# Antibody substitutions against a Bacteroides DUF4248 domain-containing protein

Target sequence: MEELTVNRPFVCKSYSKKELAQLYLPYNAESTAMKKFNSWLQESPQLWSRLQEAGVGPCTRYYTATQVQLIVSYLGEPG

Starting Fv (heavy chain H: and light chain L:, each numbered sequentially): VH: EVQLQQSGAELVRPGALVKLSCKASGFTISGTHIHWVKQRPEQGLELIGWIFIKFEFDIYDPKFQDKASITADTSSNTAYLQLSSLTSEDTAVYYCARGQGRSIGYWGQGTTLTVSS VL: DIKMTQSPSSMSASLGESVTITCKASRDIYRYLSWYQQKPWKSPKTLIYYTDRLFDGVPSRFSGSGSGQDYSLTISSLESDDTATYYCLQHLRGGYTFGSGTKLELK

Structure prediction before any mutation:
Amino acid sequence: MEELTVNRPFVCKSYSKKELAQLYLPYNAESTAMKKFNSWLQESPQLWSRLQEAGVGPCTRYYTATQVQLIVSYLGEPG
Amino acid sequence: EVQLQQSGAELVRPGALVKLSCKASGFTISGTHIHWVKQRPEQGLELIGWIFIKFEFDIYDPKFQDKASITADTSSNTAYLQLSSLTSEDTAVYYCARGQGRSIGYWGQGTTLTVSS
Amino acid sequence: DIKMTQSPSSMSASLGESVTITCKASRDIYRYLSWYQQKPWKSPKTLIYYTDRLFDGVPSRFSGSGSGQDYSLTISSLESDDTATYYCLQHLRGGYTFGSGTKLELK
Repeated sequence: MEELTVNRPFVCKSYSKKELAQLYLPYNAESTAMKKFNSWLQESPQLWSRLQEAGVGPCTRYYTATQVQLIVSYLGEPG
Repeated sequence: EVQLQQSGAELVRPGALVKLSCKASGFTISGTHIHWVKQRPEQGLELIGWIFIKFEFDIYDPKFQDKASITADTSSNTAYLQLSSLTSEDTAVYYCARGQGRSIGYWGQGTTLTVSS
Repeated sequence: DIKMTQSPSSMSASLGESVTITCKASRDIYRYLSWYQQKPWKSPKTLIYYTDRLFDGVPSRFSGSGSGQDYSLTISSLESDDTATYYCLQHLRGGYTFGSGTKLELK
């Protein structure tokens, strides 16, 4: 059985910021991935304003499933 | 099977308005990115923009901000590209395409638009 | 606003040879780059996404590599069917930019 993780579709559920950032930036260290991912979100004004309305702020540590849906609907699924 | 069926060729006059269609089958457009791409004769590919209708997101390349309007109708599972104030520079093949992850995955067959006086 | 510089603009090669096409982004695109093949009068076909992932049905003689700003597509063991124009695409954020294309002709 060859593997395994490549065949799993992205699941649109709640994630921590750390988890989601690493899914988008798997080749970066965790802290770098979080910083870059945060800047991607904030550099997308259409997305960022919608995320703020949905409760996302600079100190958000976890995203709800709805917030993840907004992110993915704009950026596309990780990978 | 994922398919994107585009409307037939169009021959229009300068200054006119045209609306091109892209009917999806094998998936529901409301939950995907639908991209529109322009290719002038013997030229490269240019992104016009994309729509994600479920969350009412759209993006237009700045060159097309005042030229193009991208919409979708979930009941007919069809995306549309409207082009206004047509000139000879708009003569091109127009592709719709479904997103795949963060990239473009499946492409329609293209619609040829000819703008001629 | 990310600019893509694709080179060469055209090239010729013989059957069985290996060729490499490059794309350079104006900034780090974190491996969010894909490659497309377009034959005359046909729609583009997706070859590779996320730098090095083969799209379904694409033969393994197509391969991608790169990181940061510099990316390449390698086609090994060229076949006559590989005569086409090849495009890269950056898809880092919501705005996407195509390279200008590389026309590959077999001698």

All structures and changes in binding here are computed predictions, not measurements.

## H:F57->H + L:R93->K

Q: Is H:F57->H + L:R93->K predicted to be good or bad for binding?

A: Bad, so the starting design remains the reference, the best design so far. There, H:F57 lies against target Q46, L47, R50, L70, S73 and Y74, while L:R93 touches target W40 and forms a salt bridge with E43. The mutant cannot be placed reliably. Polar histidine may suit that partly hydrophobic patch poorly, but either substitution could be responsible.

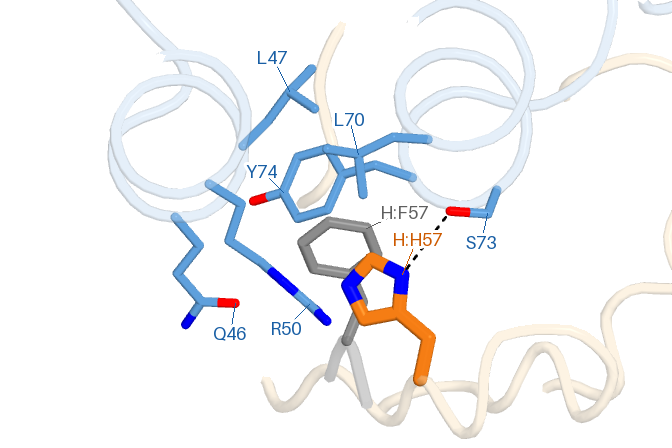
H:F57->H, with the old side chain gray, the new one orange, and target Q46, L47, R50, L70, S73 and Y74 blue. Only one of the repeated predictions is pictured each time, with dashes for its possible hydrogen bonds; the description keeps to bonds found in a majority of the models.

## H:F57->N + L:L92->G + L:R93->N

Q: Would H:F57->N + L:L92->G + L:R93->N be a gain or a loss for binding?

A: A large predicted loss, and the reference stays. No dependable structure emerges. The mutant gives up the H:F57 ring, the L:L92 side chain against target W40 and the charge facing target E43, plausibly weakening both chains' hold.

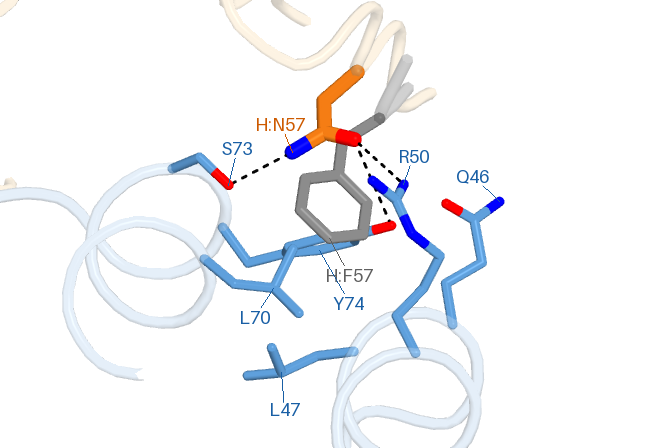
H:F57->N beside target Q46, L47, R50, L70, S73 and Y74.

## H:H33->L + L:Y32->Q

Q: How does H:H33->L + L:Y32->Q look for binding?

A: Poor; predicted binding deteriorates, and neither substitution is kept. H:H33 hydrogen-bonds to the backbone of target S73 and Y74, which leucine's side chain cannot do. L:Y32 bonds to the backbone of target Y24 and G79 and rests on W40, whereas glutamine bonds to the E77 backbone. The binder shifts, and its new contacts apparently fail to compensate.

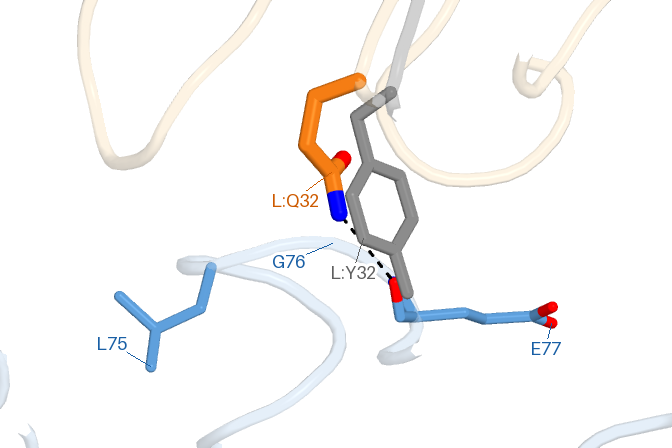
L:Y32->Q near target L75, G76 and E77, with the old binder laid onto the new pose.

## H:F55->L + L:Y32->F + L:L92->I

Q: What is the predicted binding consequence of H:F55->L + L:Y32->F + L:L92->I?

A: Decline. It is steep, and the reference stands. These conservative-looking substitutions remove a ring against target Q69, L70 and S73, delete L:Y32's hydrogen-bonding hydroxyl, and reshape a contact with target W40. With the binding geometry uncertain, none can be singled out.

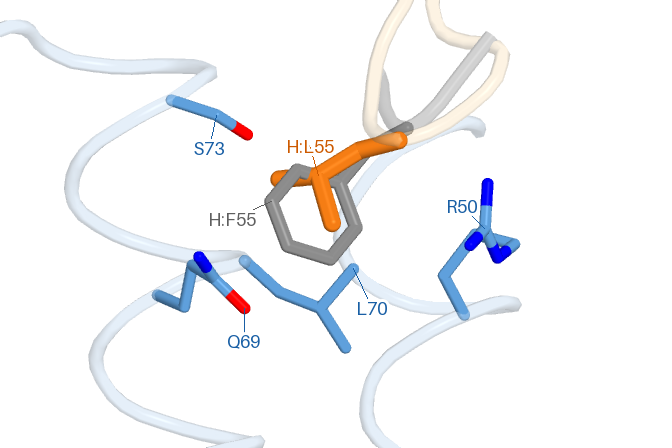
H:F55->L beside target R50, Q69, L70 and S73.

## H:W50->E + L:Y32->N

Q: Good or bad for binding: H:W50->E + L:Y32->N?

A: Very bad, by prediction, so both are dropped. H:W50 rests on target Y74, and L:Y32 on target W40 and G79. Smaller polar residues probably cannot replace these rings, though no trustworthy model of the mutant complex confirms this.

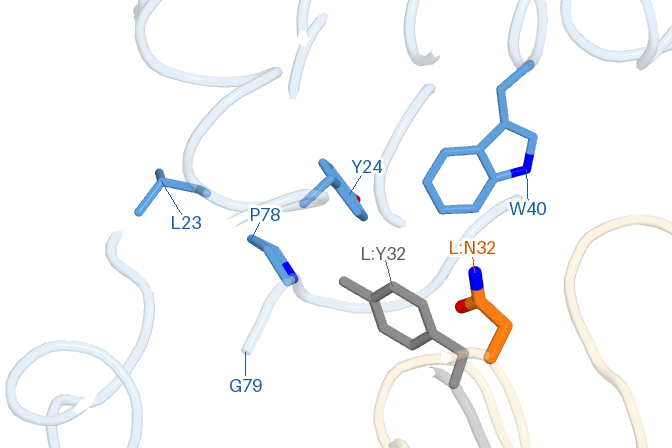
L:Y32->N beside target L23, Y24, W40, P78 and G79.

## H:F52->S + H:E56->F + L:R31->L

Q: Would H:F52->S + H:E56->F + L:R31->L bring a gain or a loss in predicted binding?

A: A loss, leaving the reference unchanged. H:S52 only grazes target S73, where phenylalanine packs. H:56 stays peripheral, and L:31 touches target Y27 either way. H:F57 also loses its packing against target Q46, and L:Y32 against target G79, so a looser fit may be the cause.

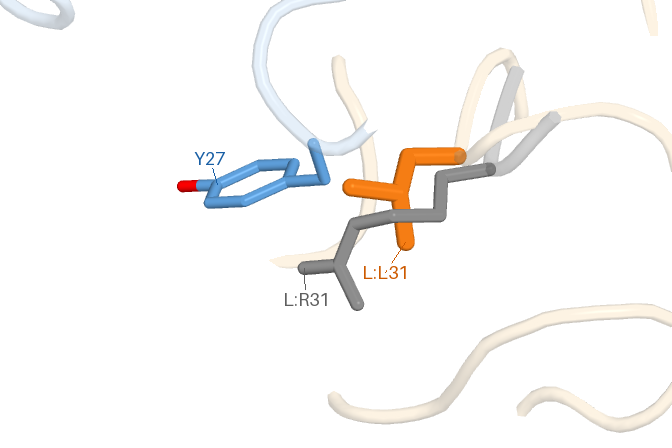
L:R31->L beside target Y27.

## H:D58->I + L:G94->R

Q: How does H:D58->I + L:G94->R look for binding?

A: Promising: predicted binding improves, and this mutant becomes the reference. Where L:G94 scarcely reaches target Y74, arginine lies against Y74 and L75. H:R102 also gains contact with target W40. H:58 keeps its bond to target Q46, made through its own backbone. The added packing may help, but the substitutions are not tested separately.

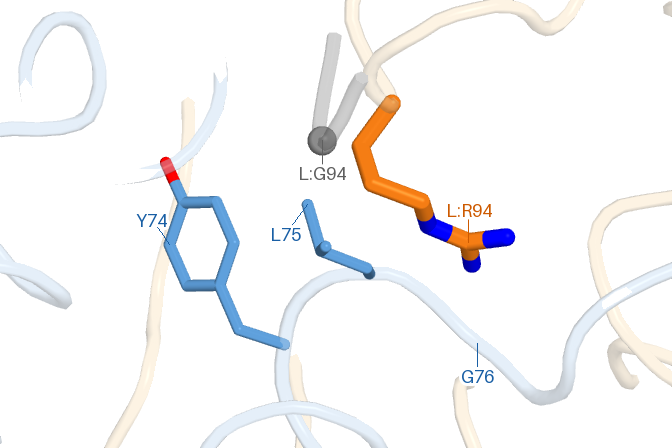
L:G94->R beside target Y74, L75 and G76.

## L:R93->P

Q: Describe the predicted binding consequence of L:R93->P.

A: Improvement. Proline joins the reference. It trades arginine's salt bridge with target E43 for packing against W40 and L75. Its compact nonpolar ring seems to suit these hydrophobic residues enough to outweigh both that bridge and some packing lost by H:H33 and H:R102.

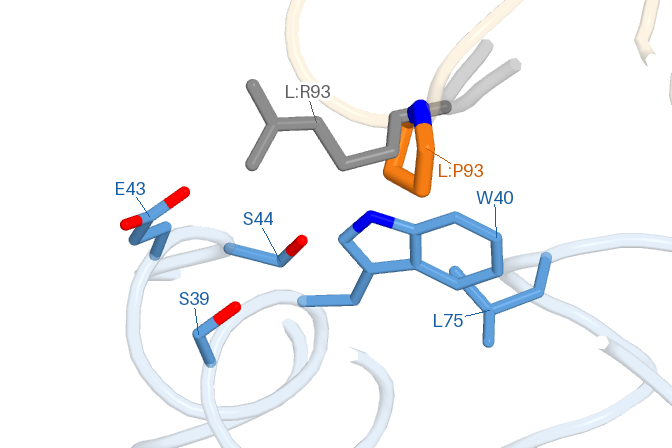
L:R93->P beside target S39, W40, E43, S44 and L75.

## H:F55->Y

Q: Good or bad for binding: H:F55->Y?

A: Neither; predicted binding is about the same, and the reference stays. Both residues touch target Q69, L70 and S73 and bond to R50 through their own backbone. The extra hydroxyl appears to find no partner.

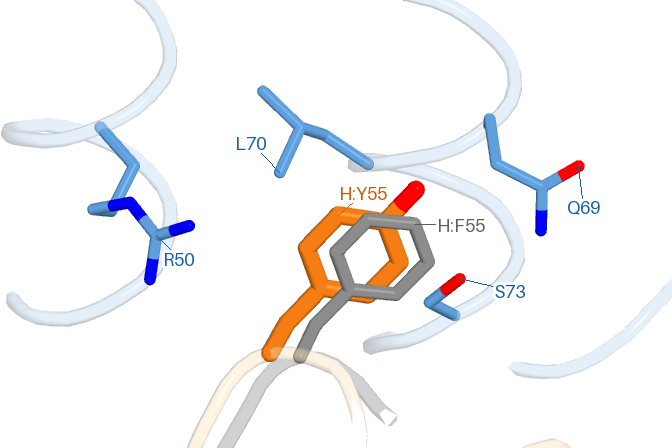
H:F55->Y beside target R50, Q69, L70 and S73.

## L:Y30->D

Q: Would L:Y30->D be a gain or a loss for predicted binding?

A: Neither one, so tyrosine stays. It lies against target L25, N28 and K36. Aspartate still touches L25, hydrogen-bonds to N28 and forms a salt bridge with K36, which also pairs with L:D28. The cost of stripping water from these charges may cancel the benefit.

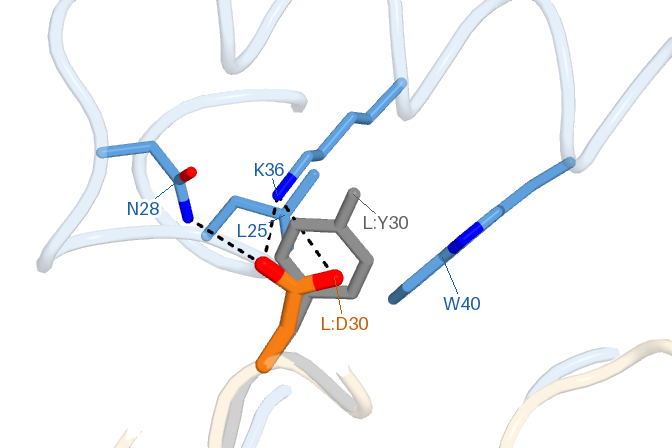
L:Y30->D beside target L25, N28, K36 and W40.

## H:K54->E

Q: How does H:K54->E look for binding?

A: Unremarkable, with predicted binding essentially unchanged and the reference retained. Both side chains only brush target Q69, probably too lightly for their charge to matter.

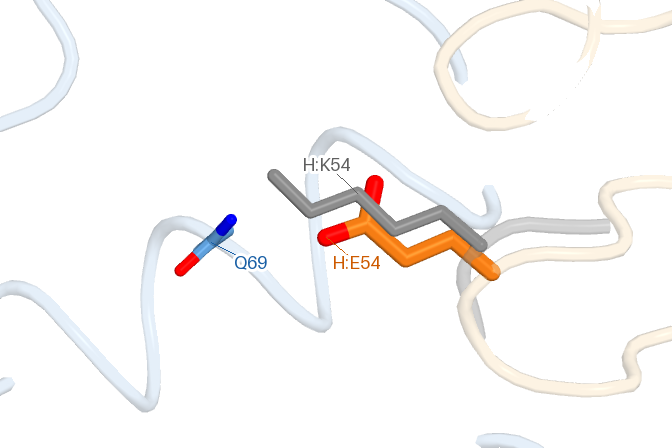
H:K54->E beside target Q69.

## H:H33->R + H:F55->Y + L:H91->Y

Q: Which word sums up the predicted binding consequence of H:H33->R + H:F55->Y + L:H91->Y?

A: Improvement. All three enter the reference. Unlike L:H91, which has no stable contact, L:Y91 touches target G79 and hydrogen-bonds to its backbone. H:R33 preserves the bonds to the target's S73 and Y74 backbone, while H:Y55 keeps target R50 and S73 but loses Q69 and L70. Since H:F55->Y alone is neutral, the benefit likely involves one or both of the others.

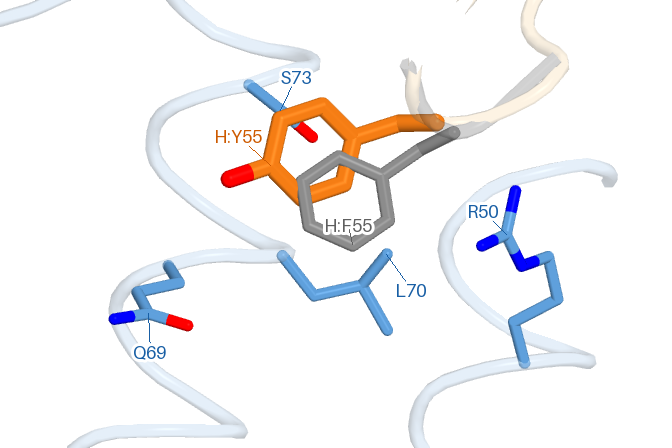
H:F55->Y with target R50, Q69, L70 and S73.

## H:R33->K + H:Y55->F

Q: Good or bad for binding: H:R33->K + H:Y55->F?

A: Bad, as modelled, and the reference holds. H:K33 bonds to the backbone of target Y74 but not S73, while H:F55 regains target Q69. L:Y32 and L:Y91 both lose their bonds to target G79. Given the earlier tie between the rings at H:55, lysine, with its smaller hydrogen-bonding group, is the likelier cause.

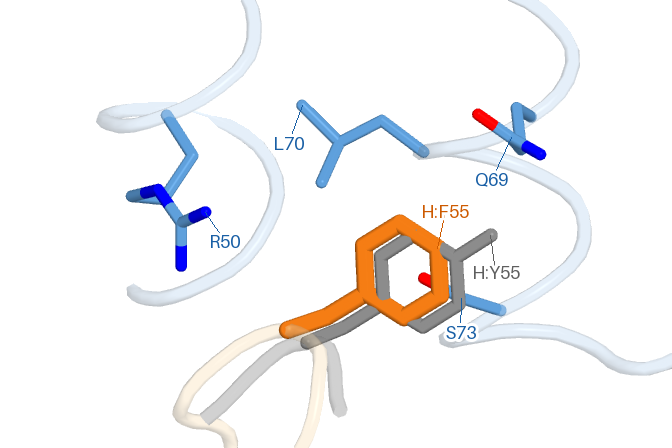
H:Y55->F beside target R50, Q69, L70 and S73.

## L:Y32->F + L:R94->P

Q: Would L:Y32->F + L:R94->P be a gain or a loss for binding?

A: A predicted loss, so neither is kept. L:F32 touches target L25 and W40 but lacks the hydroxyl to bond to the Y24 and G79 backbone. L:R94, which in this reference forms a salt bridge with target E43, gives way to a proline without lasting contact. L:Y91 also loses its bond to target G79. Any of these polar losses could contribute.

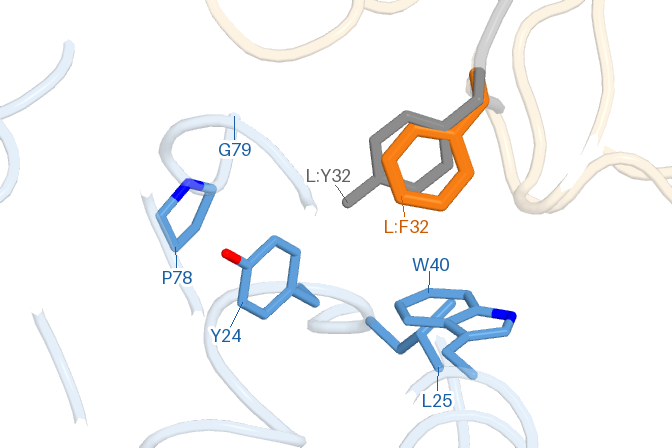
L:Y32->F beside target Y24, L25, W40, P78 and G79.

## H:K54->G

Q: How does H:K54->G look for binding?

A: Unremarkable; predicted binding hardly moves, and the reference stays. Neither residue holds a contact with the target. H:Y55 gains packing against target L70, and H:F57 against target S73, without evident benefit.

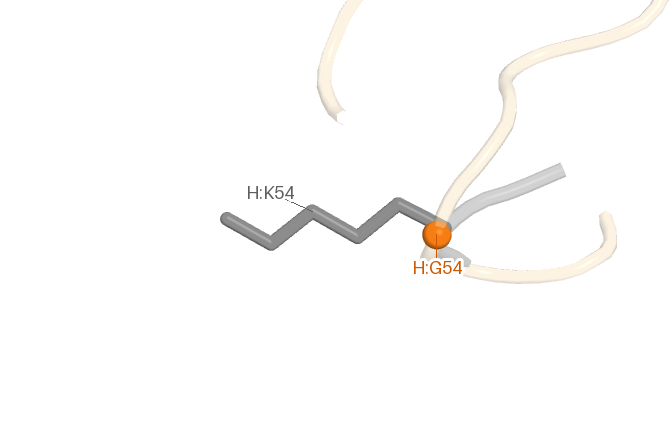
H:K54->G, with no target residue close enough to draw.

## The resulting design

The best design carries H:H33->R + H:F55->Y + H:D58->I + L:H91->Y + L:R93->P + L:G94->R. It is predicted to bind far better than the start, with a confidently modelled interface.

Final sequence: VH: EVQLQQSGAELVRPGALVKLSCKASGFTISGTRIHWVKQRPEQGLELIGWIFIKYEFIIYDPKFQDKASITADTSSNTAYLQLSSLTSEDTAVYYCARGQGRSIGYWGQGTTLTVSS VL: DIKMTQSPSSMSASLGESVTITCKASRDIYRYLSWYQQKPWKSPKTLIYYTDRLFDGVPSRFSGSGSGQDYSLTISSLESDDTATYYCLQYLPRGYTFGSGTKLELK

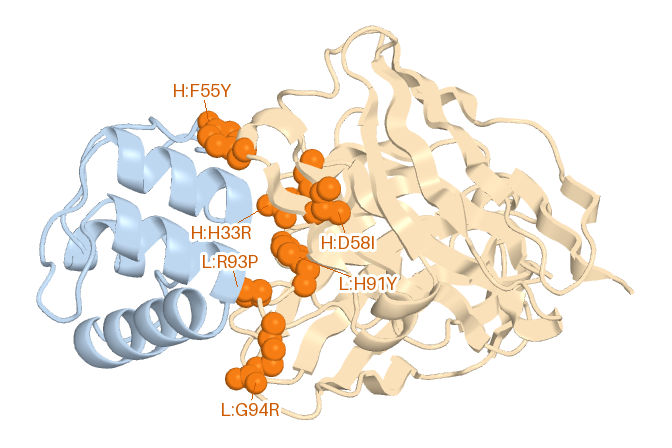
The final complex, with the target pale blue, the binder pale orange and side chains that differ from the start as orange spheres.

## What this target wants

The predictions favor hydrogen-bond donors facing the target's backbone: tyrosine at L:32 for Y24 and G79, tyrosine at L:91 for G79, and arginine or histidine at H:33 for S73 and Y74. They also favor aromatic rings at H:50, H:52, H:55 and H:57 over the helical surface around target S73 and Y74. Near target W40, the preferred arrangement is nonpolar leucine at L:92 and proline at L:93, with arginine at L:94 reaching target E43. H:54 tolerates charge reversal or glycine, and L:30 accepts aspartate.

The predictions argue against replacing L:Y32, even with phenylalanine, shrinking the heavy-chain aromatics, or putting leucine or lysine at H:33. These warnings come from combined substitutions, so each position's share remains an inference.